Reading the interface between an antibody Fv and the F52C9.5 PAN domain

The starting design is an antibody Fv set against the PAN domain of F52C9.5, an uncharacterized Caenorhabditis elegans protein.

Target: CPRGKQSTFLRTEGFELFSHDDQELVVGDVAECAKACIENKINGVALKCKSFDFLSSTSTCAFTSEAAVPVGNGQLKQREDASYHEKIC

Starting design: VH: QVELVQSGAEVKKPGESLKISCKGSGYDLYYYVVGWVRQAPGKGLEWMGIIIPRLDEIRYSPSFQGQVTISADKSISTAYLQWSSLKASDTAMYYCATMRRSRMVFIYWGQGTLVTVSS VL: DIALTQPASVSGSPGQSITISCTGTSSDIVRYNFFSWYQQHPGKAPKLMIYDVSYRPSGVSNRFSGSKSGNTASLTISGLQAEDEADYYCSSGVRSDSDFVFGGGTKLTVL

The predicted pose of the binder on its target:
């Protein structure tokens, strides 16, 4: 992000971003996912996080260094319990 | 990458208690789902249950409900499987494995703990 | 009650392609696409080969592929090699209840 600007997220309900080598954590709520992705640090491991999926049925977040087209190269897929969260400035 | 190291093989008699362990290394198991899988000699894999330390949640397979206790010690990144009174039919290999809940799949497996129960 | 059915054994010659089937009895399994495949060599822990029907984790040979038609998942091994001789298990689960099940396993023999 530009100096002085904080990251936020653009949320897309009902979709997930499909990418291999995702890191997945069990969380208490979606805010934990957002915090980890903003910090680029997932359970102590560095990840240049561009997006995450929150899966409400399992209370999980799948983090990735990829983002959906046109910003990145990823493809969104429909998934009823998911929300896709793209890091933006 | 998660590594799972299980406690060593056990030789026990019927009626004895037993607690076996599965320790996470490299990452904190607190944020993972840990499952236990049984494999009797010459037989297939059987799911026993899972523990989700972050949510304080334990789920048992119907076949194992009331037969074993699954637990964890969050402070040392360790999951446990225990019996209050072993039977000869408990003779098996026992694996722990981490589960990716989003895909209902076991990703990383421990090396297994062989439990032998005989008189 | 077993919800996933696999053939007890399959065999093939080096260089051939083989397919192992895994059939679920519940339409919910098909709807959620949570089929996975594990390879187990004698005396070793299972190794994940395929998950989410067709996804291959990093480090698994592209000779292994997965697919689904209706409530039947398939594992295909192309260019069969001696080291592919092992037991293969499918699994499936319902995401919302952790109702996880393994198939009975298939012994692959390379002749």
């Amino acid at each position: 992000c530009p100096r002085g600007k904080q990251s936020t997220f653009l949320r897309t309900e009902g979709f997930e971003l499909f990418s291999h080598d995702d890191q997945e954590l069990v969380v208490g709520d979606v805010a934990e996912c957002a915090k980890a992705c903003i910090e680029n640090k997932i359970n102590g491991v560095a990840l240049k996080c561009k997006s995450f999926d929150f899966l409400s049925s399992t209370s999980t977040c799948a983090f990735t260094s990829e983002a959906a087209v046109p910003v990145g190269n990823g493809q969104l897929k429909q998934r009823e319990d998911a929300s896709y969260h793209e890091k933006i400035c | 990458q998660v590594e799972l190291v299980q406690s060593g093989a056990e030789v026990k008699k019927p009626g004895e208690s037993l607690k076996i362990s599965c320790k996470g290394s490299g990452y904190d198991l607190y944020y993972y789902v840990v499952g236990w899988v049984r494999q009797a000699p010459g037989k297939g894999l059987e799911w026993m249950g899972i523990i989700i330390p972050r949510l304080d949640e334990i789920r048992y397979s119907p076949s194992f409900q009331g037969q074993v206790t699954i637990s964890a010690d969050k402070s040392i990144s360790t999951a446990y499987l225990q019996w209050s009174s072993l039977k000869a039919s408990d003779t098996a290999m026992y694996y722990c494995a981490t589960m990716r809940r989003s895909r209902m799949v076991f990703i990383y497996w421990g090396q297994g703990t062989l439990v032998t129960v005989s008189s | 009650d077993i919800a996933l059915t696999q053939p007890a054994s399959v065999s093939g010659s080096p260089g051939q392609s083989i397919t192992i089937s895994c059939t679920g009895t519940s339409s919910d399994i098909v709807r959620y696409n949570f089929f996975s495949w594990y390879q187990q060599h004698p005396g070793k822990a299972p190794k994940l080969m395929i998950y989410d029907v067709s996804y291959r984790p990093s480090g698994v040979s592209n000779r292994f592929s997965g697919s689904k038609s209706g409530n039947t998942a398939s594992l295909t091994i192309s260019g069969l090699q001696a080291e592919d001789e092992a037991d293969y298990y499918c699994s499936s689960g319902v995401r919302s209840d952790s109702d996880f099940v393994f198939g009975g396993g298939t012994k692959l023999t390379v002749l």

Every structure and every effect on binding here comes from computation, not experiment. Numbering is sequential along each chain; binder residues are labelled heavy or light, and unlabelled residues are the target's.

The heavy chain sits along the target's E24 to V26 strand. Heavy Y31 pairs backbones with V26, heavy I52 and heavy L55 lean on that valine, and heavy R54 forms a salt bridge with E32. CDR-H3 hydrogen-bonds to E24 and extends arginines to E16, D22 and E24. The light chain covers F18 and H20 and reaches T58, R79 and D81.

Heavy Y31N with heavy I52V may render the binder more potent than the starting design, by prediction. The asparagine gives up N43 but keeps L25 and the backbone pairing, and adds a hydrogen bond to the V26 backbone. Heavy V52 still touches V26. The added bond is a plausible cause, though neither swap is isolated. This mutant becomes the incumbent, the best design so far.

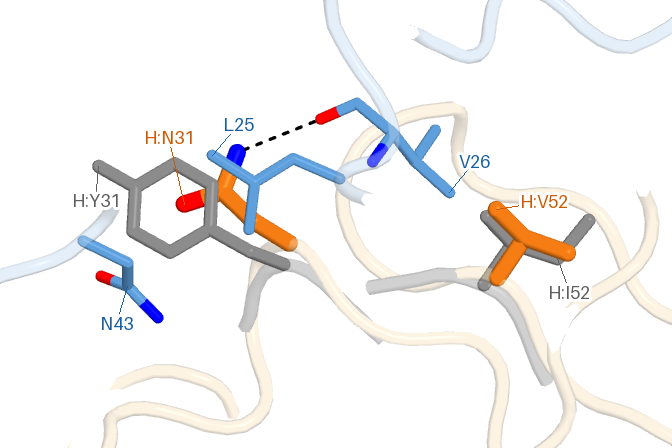
Heavy Y31N and heavy I52V beside L25, V26 and N43, with old side chains gray, new ones orange and target residues blue. Each close-up shows one of several predicted models, with close polar atoms joined by dashes; the text goes by what most predictions agree on, which may be fewer bonds.

Heavy R54K and heavy S102K, placed in the incumbent, shift predicted binding slightly for the better. Heavy K54 preserves the arginine's contacts. Heavy K102 loses one of serine's bonds to E24 but reaches much farther, pairing with D21 and D53 and bonding to the L17 backbone, a natural fit for an amine among acids. Both swaps are kept.

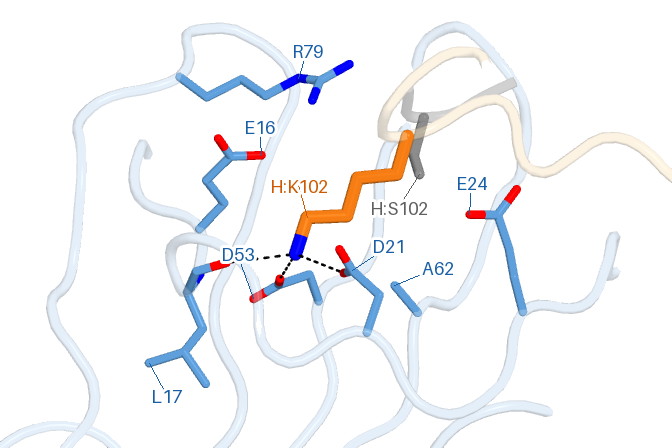
Heavy S102K among target E16, L17, D21, E24 and D53.

With light D52S and light Y55L, modelled binding goes up slightly. The aspartate touches F18 and S19 but sits close to D21; serine makes no lasting contact and may relieve that repulsion. Leucine trades the tyrosine's hold on H20 for hydrophobic contact with F18, retaining S19. Both carry forward.

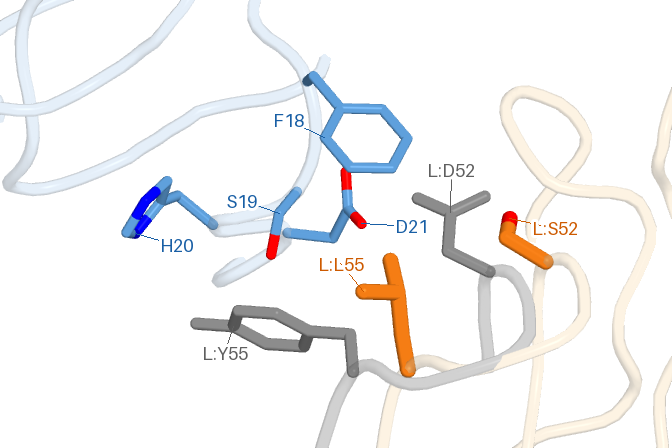
Light Y55L and light D52S beside target F18, S19, H20 and D21.

Swap in heavy K54M and light Y51K, and the Fv is predicted to end up a far weaker binder. Methionine still rests on V26 and V27 but cannot form the E32 salt bridge. Light K51 pairs with D21 while heavy K102 loses that partner, so the lysines may be competing. The incumbent stays.

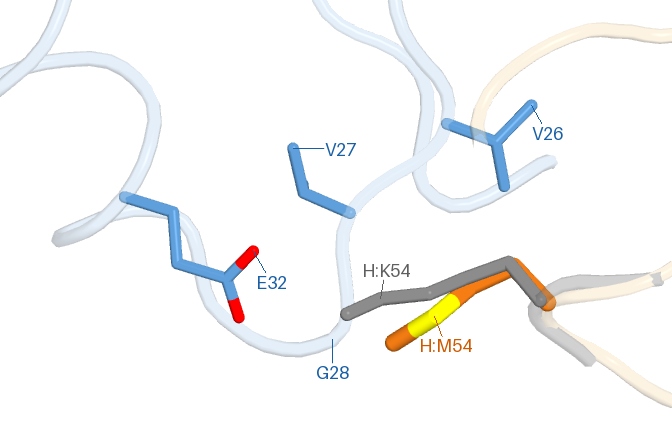
Heavy K54M beside target V26, V27, G28 and E32.

The affinity of the heavy K102R, light S96D mutant is estimated to be far below the incumbent's. Arginine adds a salt bridge to E16, but heavy R103 loses its own. The new residue also drops the backbone bond to E24 and brings its charge near R79, suggesting a poor fit for the larger group. Light D96 loses serine's faint contact with S57 and R79. Neither is kept.

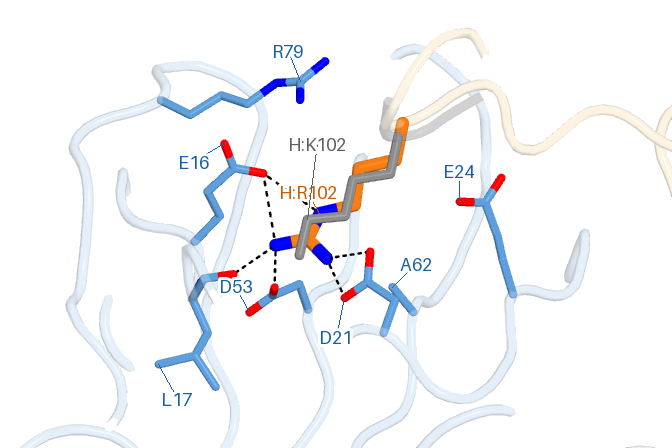
Heavy K102R among target E16, D21, E24, D53 and R79.

Heavy K54Y with heavy L55T may leave the binder less potent, as modelled. Tyrosine exchanges the E32 salt bridge for packing and a hydrogen bond at G28. Threonine only grazes V26, where leucine covers both V26 and S59. Either loss could matter, and the pair is dropped.

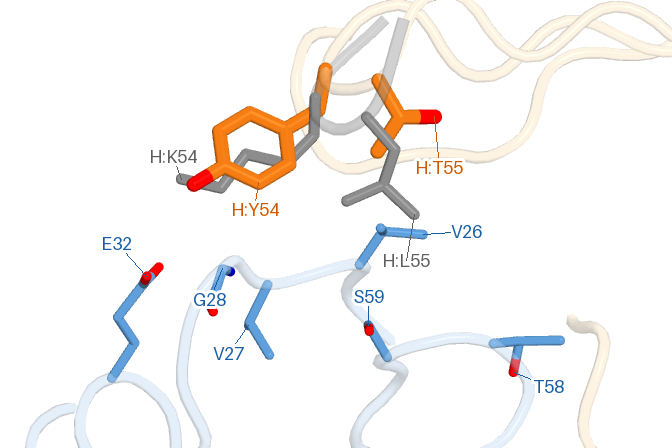
Heavy K54Y and heavy L55T near target V26, G28, E32 and S59.

Heavy N31Y and heavy K54Y, put into the incumbent, shift computed binding unfavorably. Restoring heavy Y31 keeps the backbone pairing but sacrifices the extra V26 bond and the L25 contact. Heavy Y54 now hydrogen-bonds to E32, though without a charge to match it. Both are set aside.

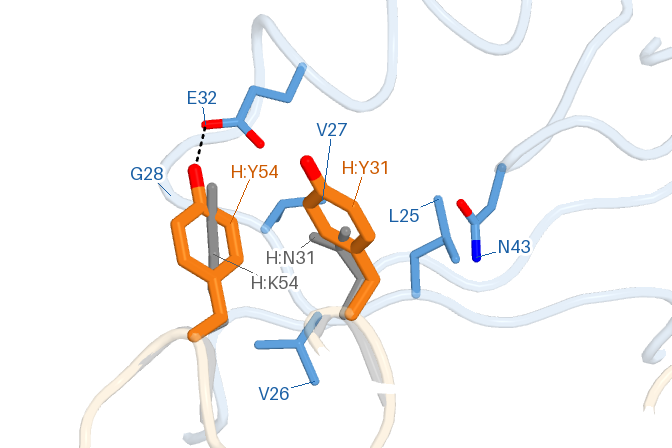
Heavy K54Y and heavy N31Y near target L25, V26, G28 and E32.

What happens with heavy R100K and heavy R103H is that predicted binding goes down. In the incumbent, heavy R100 bonds to the backbones of D21 and D22; lysine only lies against E24. Histidine replaces salt bridges to E16 and D21, and a bond to the L17 backbone, with a hydrogen bond to D21. Arginine's reach and multiple donors may matter at either site, and both arginines stay.

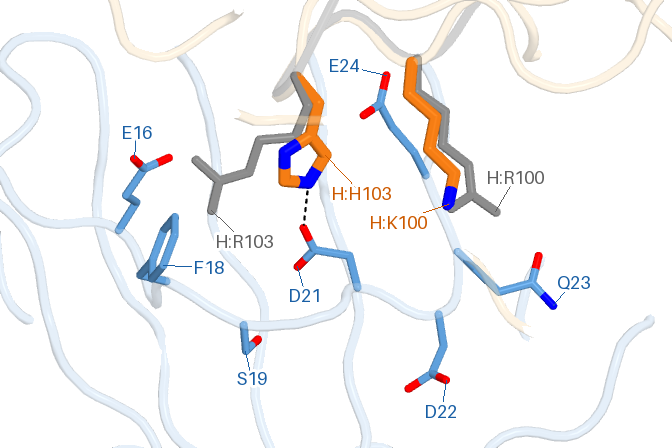
Heavy R103H and heavy R100K near target E16, D21, D22 and E24.

Bring in heavy N31V and heavy Y32H, and the expected result is a weaker binder. Valine touches L25 and N43 but has no polar side chain for the extra V26 bond. Histidine leaves L25 to bond with N43 and the E24 backbone, which apparently does not compensate. The incumbent holds.

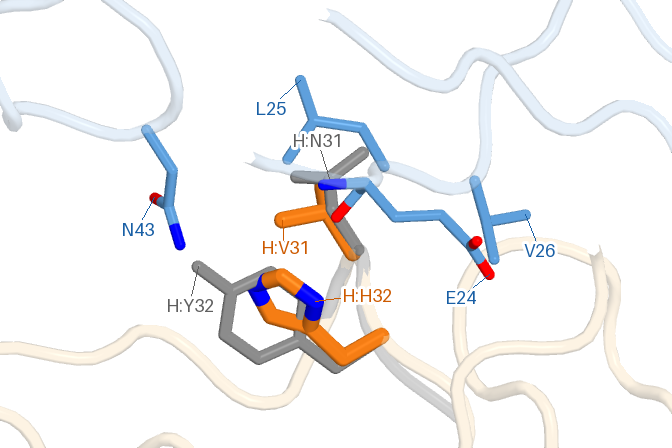
Heavy N31V and heavy Y32H beside target E24, L25, V26 and N43.

For heavy Y32Q with heavy K54Y, estimated affinity is close to the incumbent's. Glutamine trades L25 packing for a bond to the E24 backbone, while tyrosine bonds to both E32 and the G28 backbone. The E32 salt bridge thus seems replaceable in some settings, but nothing is adopted.

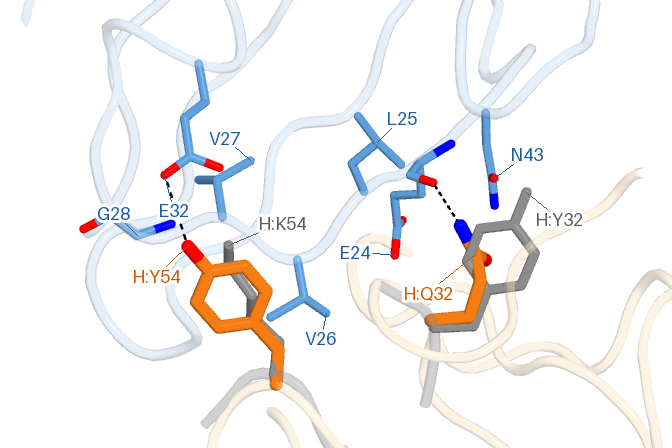
Heavy K54Y and heavy Y32Q near target E24, L25, G28 and E32.

Heavy R101L with light F34Y may, by prediction, make the binder less potent. Leucine retains the backbone bond to E24 and the T58 contact, and tyrosine turns a glancing approach to R79 into a hydrogen bond. Heavy L55 slips off S59, but it also does so in the preceding, neutral mutant. The contacts do not explain this loss, and neither swap stays.

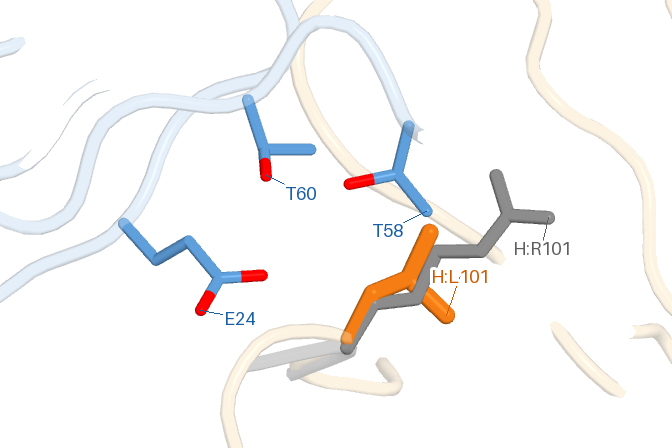
Heavy R101L beside target E24, T58 and T60.

Light Y51Q and light S96D, placed in the incumbent, leave modelled binding about where it was. Glutamine largely gives up the tyrosine's bond and packing with D21, and the aspartate finds no steady partner. The incumbent is retained. Tolerance of light S96D here points to heavy K102R as the likelier cause of their earlier joint loss.

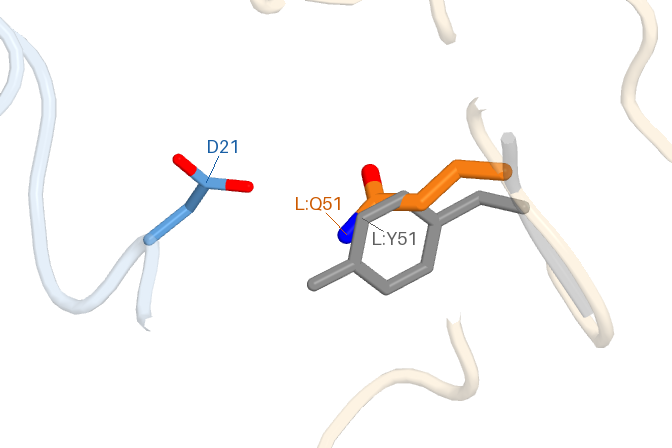
Light Y51Q beside target D21.

With heavy N31Y and heavy R100S, computed binding goes down. Tyrosine touches L25 and N43 but again lacks the extra V26 bond. Serine bonds to E24 and appears too short for the D21 and D22 backbones. Each swap removes bonding to the target's main chain, and neither is kept.

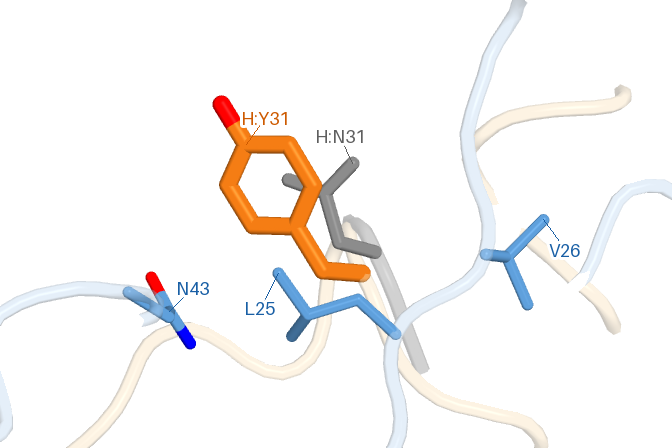
Heavy N31Y beside target L25, V26 and N43.

Swap in heavy R100K and light L55Y, and the prediction is a far weaker binder. Lysine again loses the D21 and D22 backbone bonds, while tyrosine covers F18 and S19 as leucine does. Heavy N31 and heavy Y32 also come off L25, and heavy R103 releases L17. This wider loosening may contribute, though the size of the drop is hard to assign. The incumbent stands.

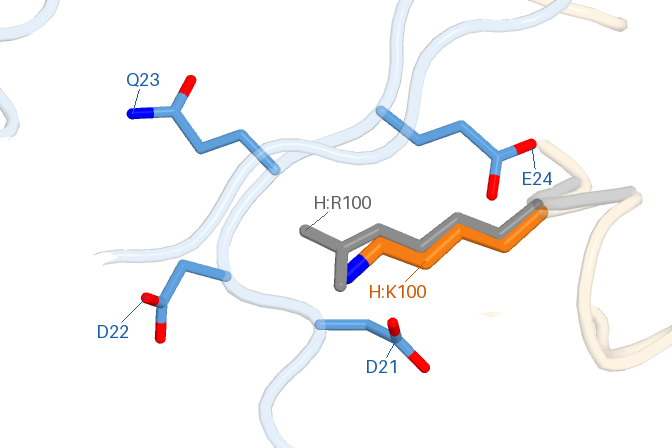
Heavy R100K beside target D21, D22, Q23 and E24.

The heavy D28S, heavy Y32N mutant has an estimated affinity slightly below the incumbent's. Heavy S28 gains a backbone hydrogen bond to N43, which the aspartate only brushes. Asparagine abandons the ring's L25 packing for marginal contacts, perhaps outweighing that gain. Both are left out.

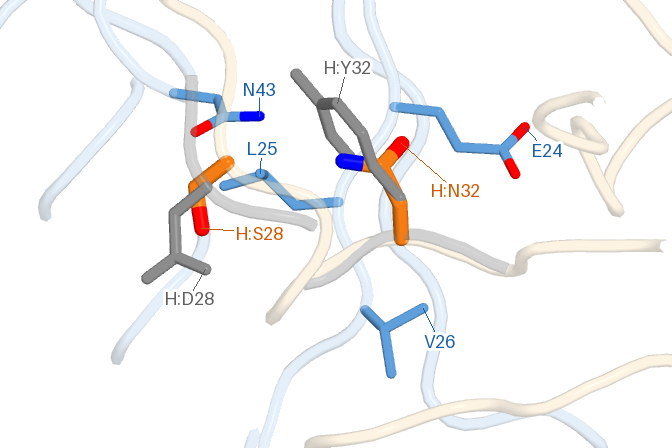
Heavy Y32N and heavy D28S near target E24, L25, V26 and N43.

Heavy R100F with heavy R103E may render the binder less potent, as computed. Phenylalanine lies along D22, Q23 and E24 but cannot donate arginine's hydrogen bonds. Glutamate forfeits the E16 and D21 salt bridges and puts negative charge near D21 and E24, where repulsion is likely. Neither is adopted.

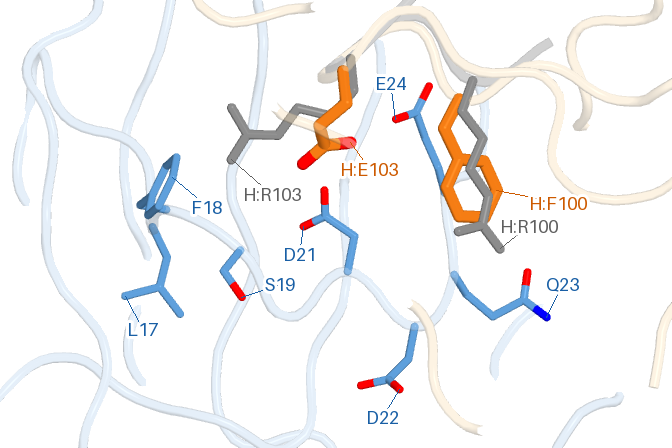
Heavy R100F and heavy R103E near target D21, D22, Q23 and E24.

The best design overall is therefore the third mutant, carrying heavy Y31N, I52V, R54K and S102K with light D52S and Y55L. It is predicted to bind far better than the start, with a confidently modelled interface.

Final design: VH: QVELVQSGAEVKKPGESLKISCKGSGYDLYNYVVGWVRQAPGKGLEWMGIIVPKLDEIRYSPSFQGQVTISADKSISTAYLQWSSLKASDTAMYYCATMRRKRMVFIYWGQGTLVTVSS VL: DIALTQPASVSGSPGQSITISCTGTSSDIVRYNFFSWYQQHPGKAPKLMIYSVSLRPSGVSNRFSGSKSGNTASLTISGLQAEDEADYYCSSGVRSDSDFVFGGGTKLTVL

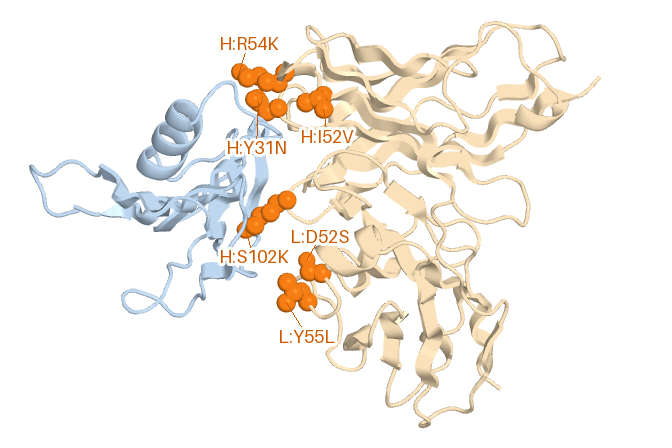
The whole final complex, target pale blue and binder pale orange, with side chains that differ from the start as orange spheres.

The predictions favor a basic CDR-H3 against the target's acidic patch, with particular shapes: lysine at heavy 102 for D21 and D53, arginine at heavy 103 for E16 and D21, and arginine at heavy 100 for the D21 and D22 backbones. Along the strand they favor asparagine at heavy 31 bonding to V26, the heavy 101 backbone holding E24, and hydrophobic cover of L25 and V26 from heavy Y32, V52 and L55. Lysine at heavy 54 suits E32, although tyrosine keeps pace alongside heavy Y32Q. On the light chain, they favor a small neutral residue at 52 together with leucine at 55 against F18.

Because the swaps come in pairs, these individual preferences remain inferences. The predictions argue against placing acids near D21, enlarging heavy K102 to arginine, and giving up hydrogen bonds to the target's backbone in exchange for more packing.